# Wiki page: a three-helix minibinder on a uracil-DNA glycosylase-like domain

The target is a uracil-DNA glycosylase-like domain-containing protein from Empedobacter; the sequence below may be one domain of it. Enzymes of the uracil-DNA glycosylase family remove uracil from DNA. The binder is a 75-residue minibinder.

Target sequence: MIKEIILQYIEQLNELESTNFKIVINKDWENIDDDIEIIYCGDNPGKTEKAENRYFVGKAGSELDFFIKVNNRRLNVTKSIFFNKTPCYSIKTKDITKAKDLNQVVHKSIELTIDCLAKIFEYKQIPIFIFGADESSYIVKSFKDIINKSEYSKLKANLMILNHPSYNSLFAAFGKVIISKFEQDQEIHINYNELIEKSKKNW

Starting binder sequence: SETPEERAIRARLMARVTKELWKLIIDDGAPVETAQDRAIQSIIQGKGIRPGSLEYRMVMELVPRVARALAKMRQ

A model of the two together, with the target as the first chain:
């Protein structure tokens, strides 16, 4: 069932036409089944993701690797799948985030992504984490505008939305807390739920 | 008495140190001393940090402090 939802999404993405950027499909979606436990969603594929046809393998994705491992462990989940708000790759990444003339295809792709996430969530209510909340980005603003429509209210209520730069703040805060606890000879207990909730963006 | 600029540098180094040592100590299970040496080398080389610099001294301070705390958590 989840695989069928994603295959329909892929078909819709492949129908998008563009001479200015490429649609990057995550090849890991080909091996999906219904035992997926969590979804992580970034902004857009980078150069490495385009080259490998995989998401979260570039510099930005590797920067989130620590968060994802810790979060999976705290939620007691192992099977995660990766999405991006848009599958669109531009040779000039700056152009895709600021170029208004390219925005119709990017916007449509974001609508398709949100529809896919909504269908998956309706079928299986799993946690969904969204990385990237800086609304100066067209991708982020377009995603926010679409998810705020009333037809997505159930999906939106389930989203955990985190700013990409805020994961560095989480690493720094974590390090300070464990040093302080250890050096004061105190039990090291980290409340990850509180740390993550303080980082959450409310759209 | 650190300046606001120095506090910002320390915060960025803390994040990098914590990320590197978590991978080595928690994920990979490396001996604590080995993890410290590897993290120092990785961060110094990756950021081009010069011996004798403020950043170098901060890395040399933070790595053992974070590593010992993570080793305790691993127990």
């Amino acid at each position: 069932m989840i695989k069928e939802i994603i295959l329909q999404y892929i078909e819709q993405l492949n129908e998008l036409e563009s001479t200015n950027f490429k649609i990057v499909i995550n090849k890991d979606w080909e091996n999906i089944d219904d035992d997926i436990e969590i979804i992580y969603c970034g902004d857009n594929p980078g150069k490495t993701e385009k080259a490998e046809n995989r998401y979260f393998v570039g510099k930005a994705g590797s920067e989130l690797d620590f968060f994802i491992k810790v979060n999976n462990r705290r939620l007691n989940v192992t099977k995660s799948i990766f999405f991006n708000k848009t599958p669109c790759y531009s040779i000039k990444t700056k152009d895709i985030t600021k170029a208004k003339d390219l925005n119709q295809v990017v916007h449509k792709s974001i609508e398709l992504t949100i529809d896919c996430l909504a269908k998956i969530f309706e079928y299986k209510q799993i946690p969904i984490f969204i990385f990237g909340a800086d609304e100066s980005s067209y991708i982020v603003k377009s995603f926010k505008d679409i998810i705020n429509k009333s037809e997505y209210s159930k999906l939106k209520a389930n989203l955990m939305i985190l700013n990409h730069p805020s994961y560095n703040s989480l690493f720094a805060a974590f390090g300070k807390v464990i040093i302080s606890k250890f050096e004061q000879d105190q039990e090291i207990h980290i409340n990850y739920n509180e740390l993550i909730e303080k980082s959450k963006k409310n759209w | 008495s650190e300046t606001p600029e120095e506090r910002a540098i320390r915060a960025r180094l803390m994040a990098r140190v914590t990320k590197e040592l978590w991978k080595l100590i928690i994920d990979d299970g490396a001996p604590v001393e080995t993890a410290q040496d590897r993290a120092i080398q990785s961060i110094i080389q990756g950021k081009g940090i010069r011996p004798g610099s403020l950043e170098y001294r901060m890395v040399m301070e933070l790595v053992p402090r974070v590593a010992r705390a993570l080793a305790k958590m691993r127990q």

All the structures and binding outcomes on this page came from a computer model; nothing was measured.

## The site

The binder was modelled against a mostly greasy surface on the target, built from two helical stretches and a nearby loop. Phe66, Val70, Phe171, Phe174, Ile178, Ile179, Phe182 and Ile188 supplied most of the nonpolar area, with charged residues such as Lys69, Arg73, Lys176 and Glu183 among them.

Two binder helices covered it. On helix 1, Met14, Ala15, Thr18, Lys19 and Trp22 faced the target, and Asp27 formed a salt bridge with target Lys69. On helix 3, the contacts came from Arg65, Val66, Arg68, Ala69, Leu70, Lys72 and Met73. Both chains have a residue 73, so the text says which is meant.

Each candidate below was compared with the working design, meaning the best one so far.

## The Ile179 and Glu183 edge

The first candidate carried Arg65Met. Annotation for the binder: Arg65Met makes it bind the target far worse, by prediction. Arg65, on helix 3, had rested against target Ile179 and formed a salt bridge with Glu183. The model could not place the mutant with confidence, so there were no new contacts to read. Methionine is nonpolar and cannot replace the positive charge, which probably mattered here. The working design stayed as it was.

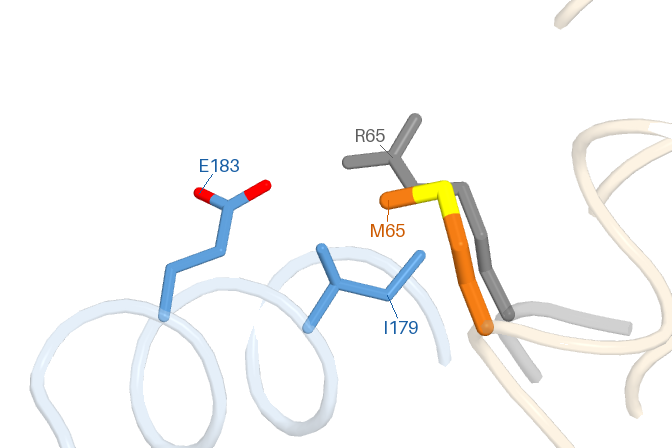
Arg65Met on the binder, old side chain gray and new one orange, with target Ile179 and Glu183 in blue. Here and below, any dashes link polar atoms that lie close in one sampled model; the description keeps to bonds found in a majority of the models.

The next candidate put an aromatic ring at the same place, Arg65Phe. I'd call Arg65Phe a heavy loser for binding the target, as far as the prediction goes. Again the complex had no trustworthy placement. Phenylalanine is large and greasy, which might have suited Ile179, but it has no charge to offer Glu183. That loss is the likeliest reason, and the working design kept Arg65.

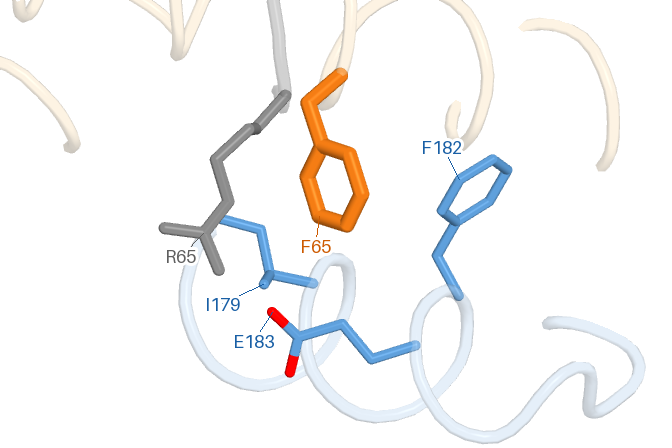
Arg65Phe on the binder, beside target Ile179, Phe182 and Glu183.

## Around Phe66 and Phe174

The following candidate changed helix 1 with Trp22Tyr. From what the model says, Trp22Tyr likely enhances binding. Trp22 had lain against target Phe66, Val70 and Phe174. Tyr22 kept Phe66 and Phe174, lost Val70, and gained a hydrogen bond to target Arg73. A plausible reading is that tyrosine stayed aromatic while adding a polar group near a charged residue. Tyr22 went into the working design.

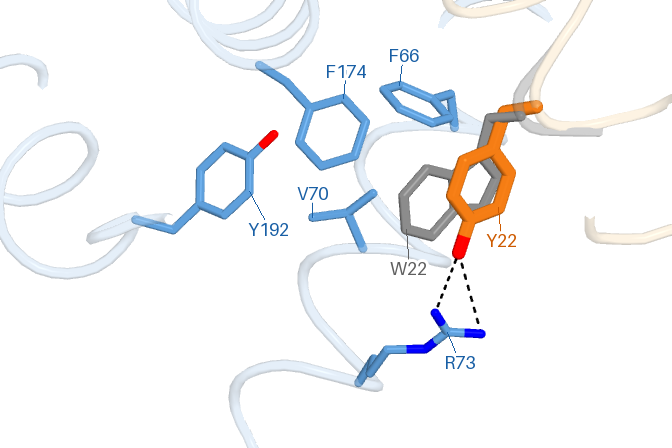
Trp22Tyr on the binder, with target Phe66, Val70, Arg73, Phe174 and Tyr192.

## From Phe171 across to Phe182

The next candidate joined one mutation from each helix, Lys19Leu + Lys72Ile. Annotation for the binder: Lys19Leu + Lys72Ile makes it bind the target worse, by prediction. Lys19 had touched Phe171 and hydrogen-bonded to the backbone of target Ser62, while Lys72 lay along Phe182. Both mutations removed a positive charge, but the model gave no reliable placement, and the pair cannot be split into separate effects. Neither was carried forward.

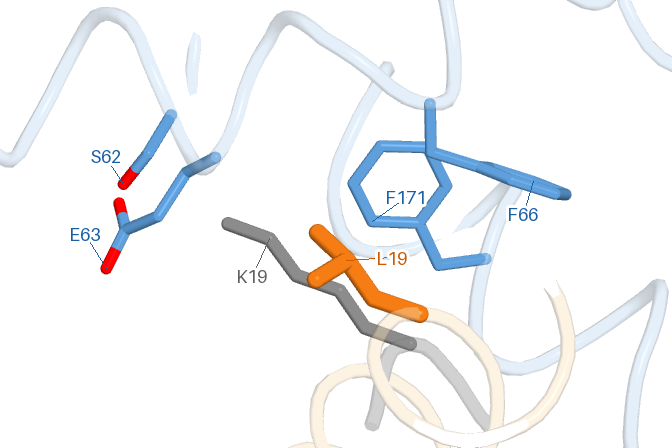
Lys19Leu, the helix 1 half of the pair, with target Ser62, Glu63, Phe66 and Phe171.

Helix 3 came up again with Arg65Glu. I'd call Arg65Glu a heavy loser for binding the target, again only as predicted. It reversed the charge facing target Glu183, so a salt bridge would probably have become a repulsion between two negative groups. No dependable pose came out of the model, so this rests on charge alone. Arg65 stayed.

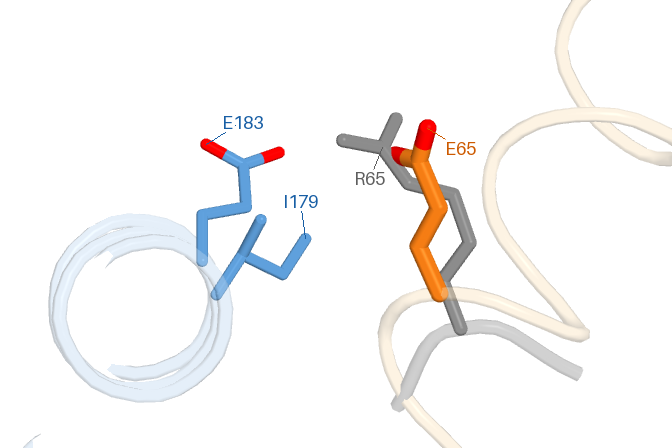
Arg65Glu on the binder, with target Ile179 and Glu183.

Another pair followed, Ala15His + Lys72Ile. From what the model says, Ala15His + Lys72Ile likely diminishes binding, and by a lot. Ala15, on helix 1, had made a small contact with target Phe171, and Lys72 had covered Phe182. With no confident placement of the mutant, the contacts cannot say whether the histidine, the isoleucine or both were to blame. The working design kept Ala15 and Lys72.

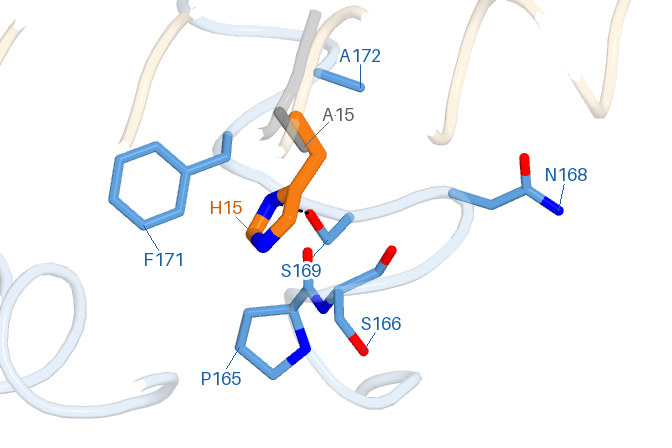
Ala15His, the helix 1 half of the pair, with target Pro165, Ser166, Asn168, Ser169, Phe171 and Ala172.

The next candidate changed two helix 1 residues, Met14Val + Lys19Arg. Annotation for the binder: Met14Val + Lys19Arg makes it bind the target far worse, by prediction. Met14 had reached target Ala172, Gly175, Lys176 and Ile179. Valine is shorter and may have filled that area less well, whereas arginine at least kept the charge of Lys19. Still, the mutant was never placed with confidence, and the pair was not separated. Both original residues remained.

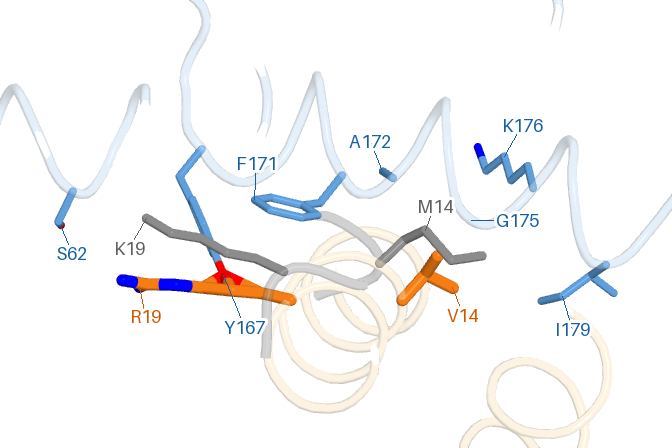
Met14Val and Lys19Arg on the binder, with target Ser62, Tyr167, Phe171, Ala172, Gly175, Lys176 and Ile179.

A gentler change on helix 3 was Val66Ile. I'd call Val66Ile neutral for binding the target, according to the prediction. Val66 had touched target Ile179, and Ile66 did the same. The two side chains are both nonpolar and differ little in size, which fits the similar outcome. The working design kept valine.

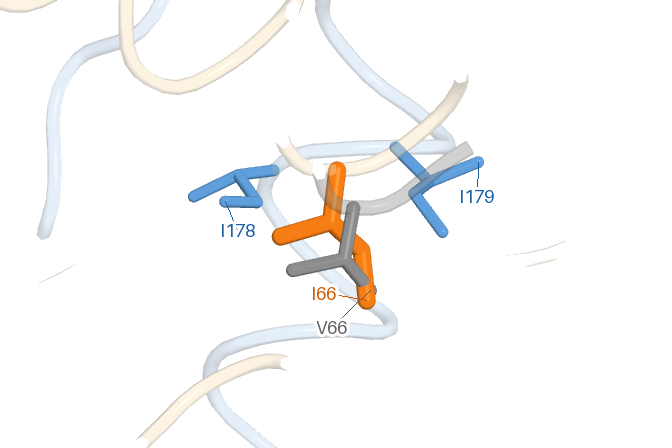
Val66Ile on the binder, with target Ile178 and Ile179.

## Tyr22 and the two lysines

Position 22 was then changed again, with Tyr22Phe. From what the model says, Tyr22Phe likely diminishes binding. The ring still lay against target Phe66 and Phe174, but the hydrogen bond to target Arg73 was gone, since phenylalanine lacks the hydroxyl. Binder Met73 picked up a contact with Ile190, apparently without making up for it. The missing polar group is a reasonable suspect, and Tyr22 stayed.

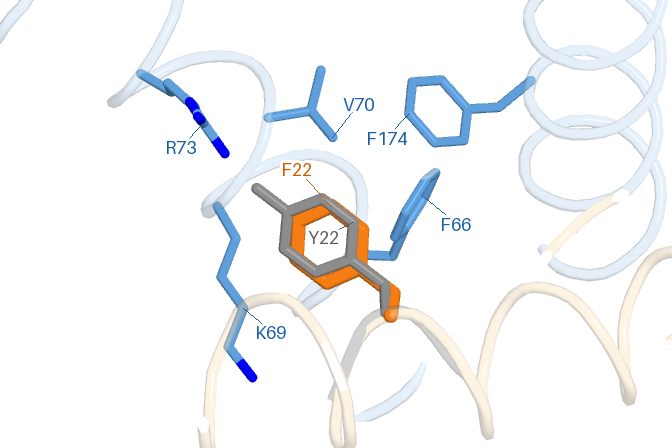
Tyr22Phe on the binder, with target Phe66, Lys69, Val70, Arg73 and Phe174.

Both lysines were replaced by a longer greasy residue in Lys19Met + Lys72Met. Annotation for the binder: Lys19Met + Lys72Met makes it bind the target no differently, by prediction. Met19 kept Phe171 and reached Glu63, but gave up the hydrogen bond to Ser62. Met72 still covered Phe182. Methionine is flexible and nonpolar, which may be why these contacts survived. Tyr22 also lost its hydrogen bond to target Arg73 here, so that bond alone does not settle the outcome. The working design kept both lysines.

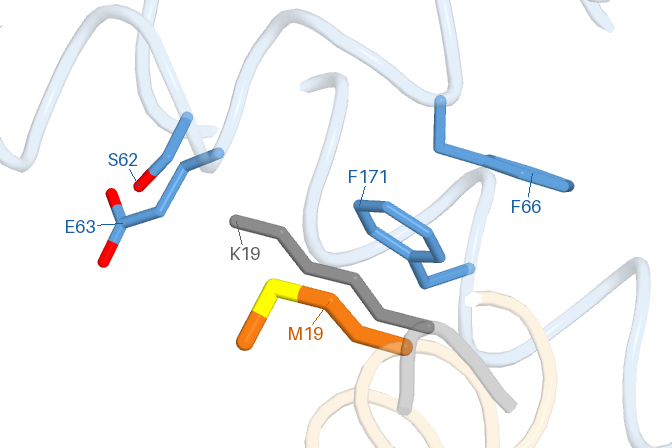
Lys19Met, the helix 1 half of the pair, with target Ser62, Glu63, Phe66 and Phe171.

The next pair placed glutamines on helix 3, Arg65Gln + Lys72Gln. I'd call Arg65Gln + Lys72Gln a heavy loser for binding the target, on the model's evidence. Glutamine is polar but uncharged, so it could not keep the salt bridge between Arg65 and target Glu183. That probably contributed, though the share of Lys72Gln is unknown and the model offered no confident placement. Neither mutation was kept.

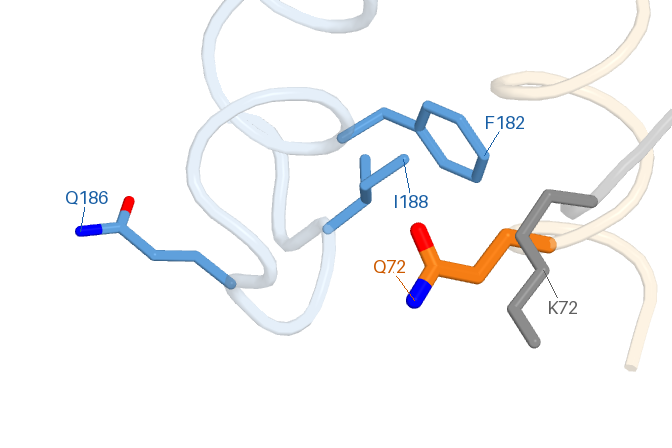
Lys72Gln, one half of the pair, with target Phe182, Gln186 and Ile188.

Positions 15 and 73 were changed together in Ala15Ile + Met73Phe. From what the model says, Ala15Ile + Met73Phe likely diminishes binding severely. Ala15 had met target Phe171, and binder Met73 had covered Phe174, Ile178 and Ile188. Both replacements were bulkier and nonpolar, yet no confident placement resulted, and the contacts give no reason. The working design was unchanged.

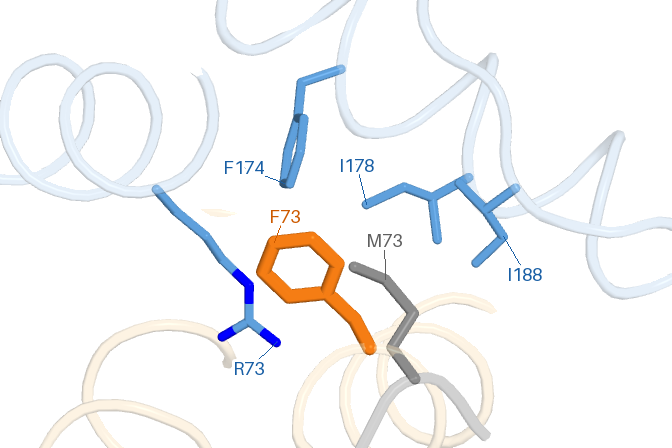
Met73Phe, the helix 3 half of the pair, with target Arg73, Phe174, Ile178 and Ile188.

## Where the helices meet Phe174 and Arg73

Next came Thr18Ile, on helix 1. Annotation for the binder: Thr18Ile makes it bind the target no differently, by prediction. Thr18 had touched target Phe66 and Phe174. Ile18 kept both and added Gly175, while binder Met73 let go of Phe174. The extra greasy surface may simply have been offset by that loss. Threonine stayed.

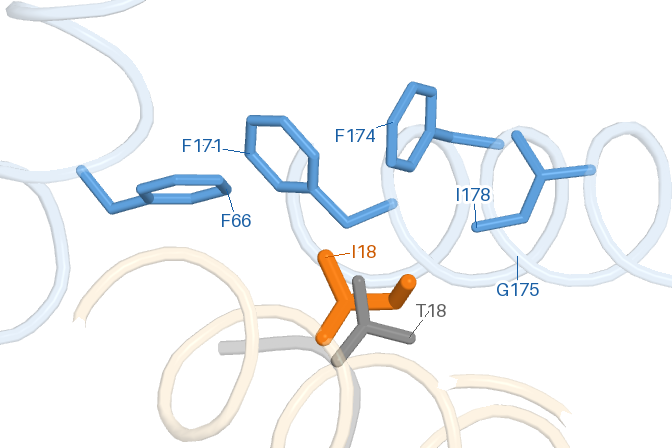
Thr18Ile on the binder, with target Phe66, Phe171, Phe174, Gly175 and Ile178.

Another candidate paired Ala15His + Met73Phe. I'd call Ala15His + Met73Phe a winner for binding the target, if the prediction holds. His15 kept Phe171 and added a hydrogen bond to target Ser169. Phe73 stayed on Phe174 and Ile188, and exchanged Ile178 for target Arg73. Some contacts elsewhere were lost, including the hydrogen bonds from Lys19 to Ser62 and from Tyr22 to Arg73. Beside the earlier isoleucine pair, which had the same Phe73, histidine looked much the better partner at position 15, perhaps because it is polar. Both mutations joined the working design.

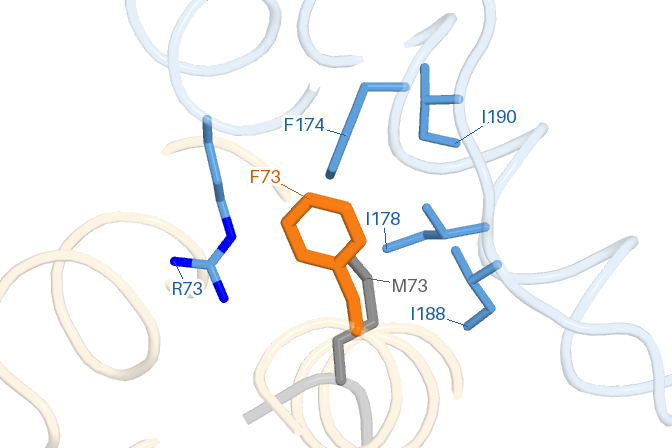
Met73Phe, the helix 3 half of the pair, with target Arg73, Phe174, Ile178, Ile188 and Ile190.

Lys19Leu was then tried by itself on this new background. From what the model says, Lys19Leu likely diminishes binding. Leu19 kept Phe171 and touched Ser62, but its surroundings shifted: His15 lost its hydrogen bond to Ser169 and met Glu63 instead, Tyr22 lost Val70, and Phe73 exchanged target Arg73 for Ile190. The lost charge may have played a part, although the methionine pair had come out about even without it. Lys19 stayed.

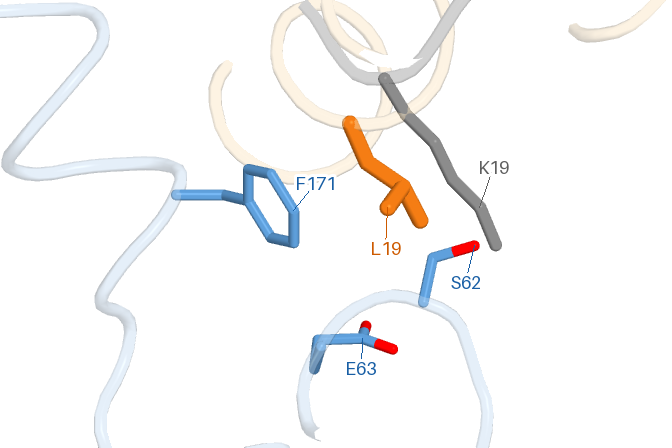
Lys19Leu on the binder, with target Ser62, Glu63 and Phe171.

The next candidate changed neighbouring helix 1 residues, Met14Glu + His15Ala. Annotation for the binder: Met14Glu + His15Ala makes it bind the target far worse, by prediction. Glutamate put a negative charge where Met14 had covered Ala172, Gly175 and Ile179, a largely nonpolar patch that probably suits it poorly. Alanine also removed the side chain that had bonded to Ser169. No confident placement was available to weigh the two, and neither was carried forward.

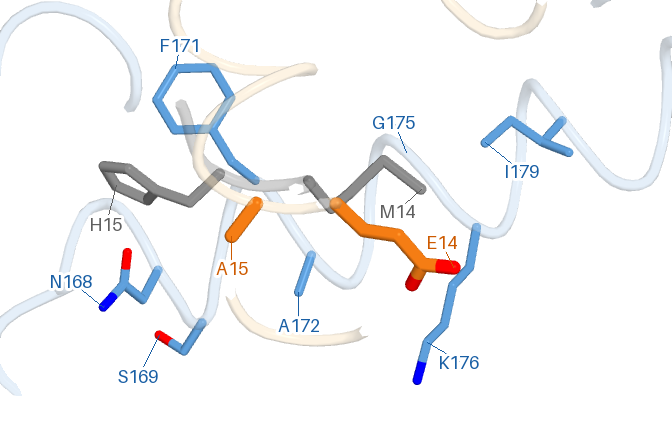
Met14Glu and His15Ala on the binder, with target Asn168, Ser169, Phe171, Ala172, Gly175, Lys176 and Ile179.

The next candidate altered helix 3 with Arg68Glu + Phe73Tyr. I'd call Arg68Glu + Phe73Tyr a winner for binding the target, in the model's estimate. Glu68 touched target Phe182 just as Arg68 had. Tyr73 kept target Arg73, Phe174 and Ile188, and its backbone, not its side chain, gained a hydrogen bond to target Arg73. The contacts do not show which mutation helped, or why the charge reversal at 68 was tolerated. Both entered the working design.

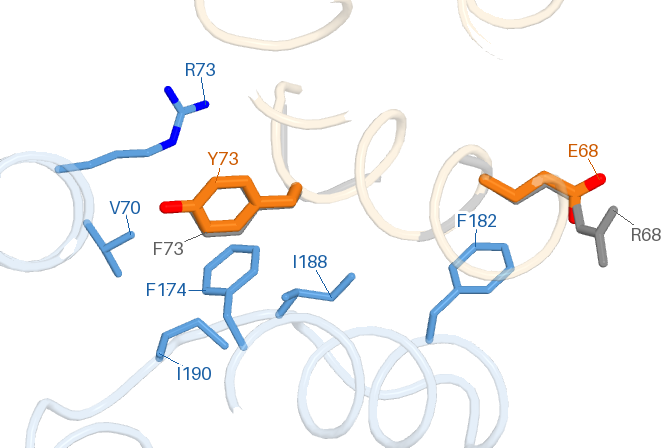
Arg68Glu and Phe73Tyr on the binder, with target Val70, Arg73, Phe174, Phe182, Ile188 and Ile190.

That made this last candidate the best overall. It differs from the start by Ala15His, Trp22Tyr, Arg68Glu and Met73Tyr, and was predicted to bind far better, with a confidently modelled interface.

Final binder sequence: SETPEERAIRARLMHRVTKELYKLIIDDGAPVETAQDRAIQSIIQGKGIRPGSLEYRMVMELVPRVAEALAKYRQ

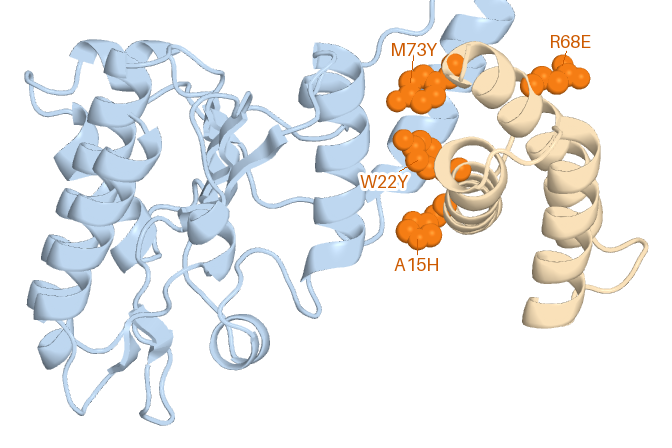
The whole final complex, target pale blue and binder pale orange, with the side chains that differ from the start as orange spheres.

## What this target wants from a binder

The predictions favor a positive charge at position 65, facing target Glu183. Methionine, phenylalanine and glutamate each fared far worse there alone, and glutamine did so in a pair. Asp27, which was never varied, kept its salt bridge with target Lys69 in the final model.

Position 22 favors tyrosine over both tryptophan and phenylalanine: an aromatic ring for Phe66 and Phe174, plus a hydroxyl. The hydrogen bond to target Arg73 is only a partial explanation, because it was absent from the final model. Position 73 accepts an aromatic ring against Phe174 and Ile188, but its gains always came alongside another mutation.

Near Phe171, histidine at 15 looks better than isoleucine when Phe73 is present. Its hydrogen bond to Ser169 did not persist in the final model, so its benefit should not be pinned on that bond. Met14 is best left as a long nonpolar side chain over Ala172, Gly175 and Ile179; valine and glutamate both appeared in much weaker candidates, though never alone.

Lys19 is a sensible default. Leucine was predicted to be worse there, while methionine was tolerated in its pair. Lys72 is less certain, since isoleucine and glutamine appeared only in losing pairs and methionine in a neutral one. Positions 18 and 66 tolerated isoleucine without gain, and glutamate at 68 is acceptable at least beside Tyr73.

Above all, the predictions advise against giving up the charge at 65 or placing a negative charge at 14.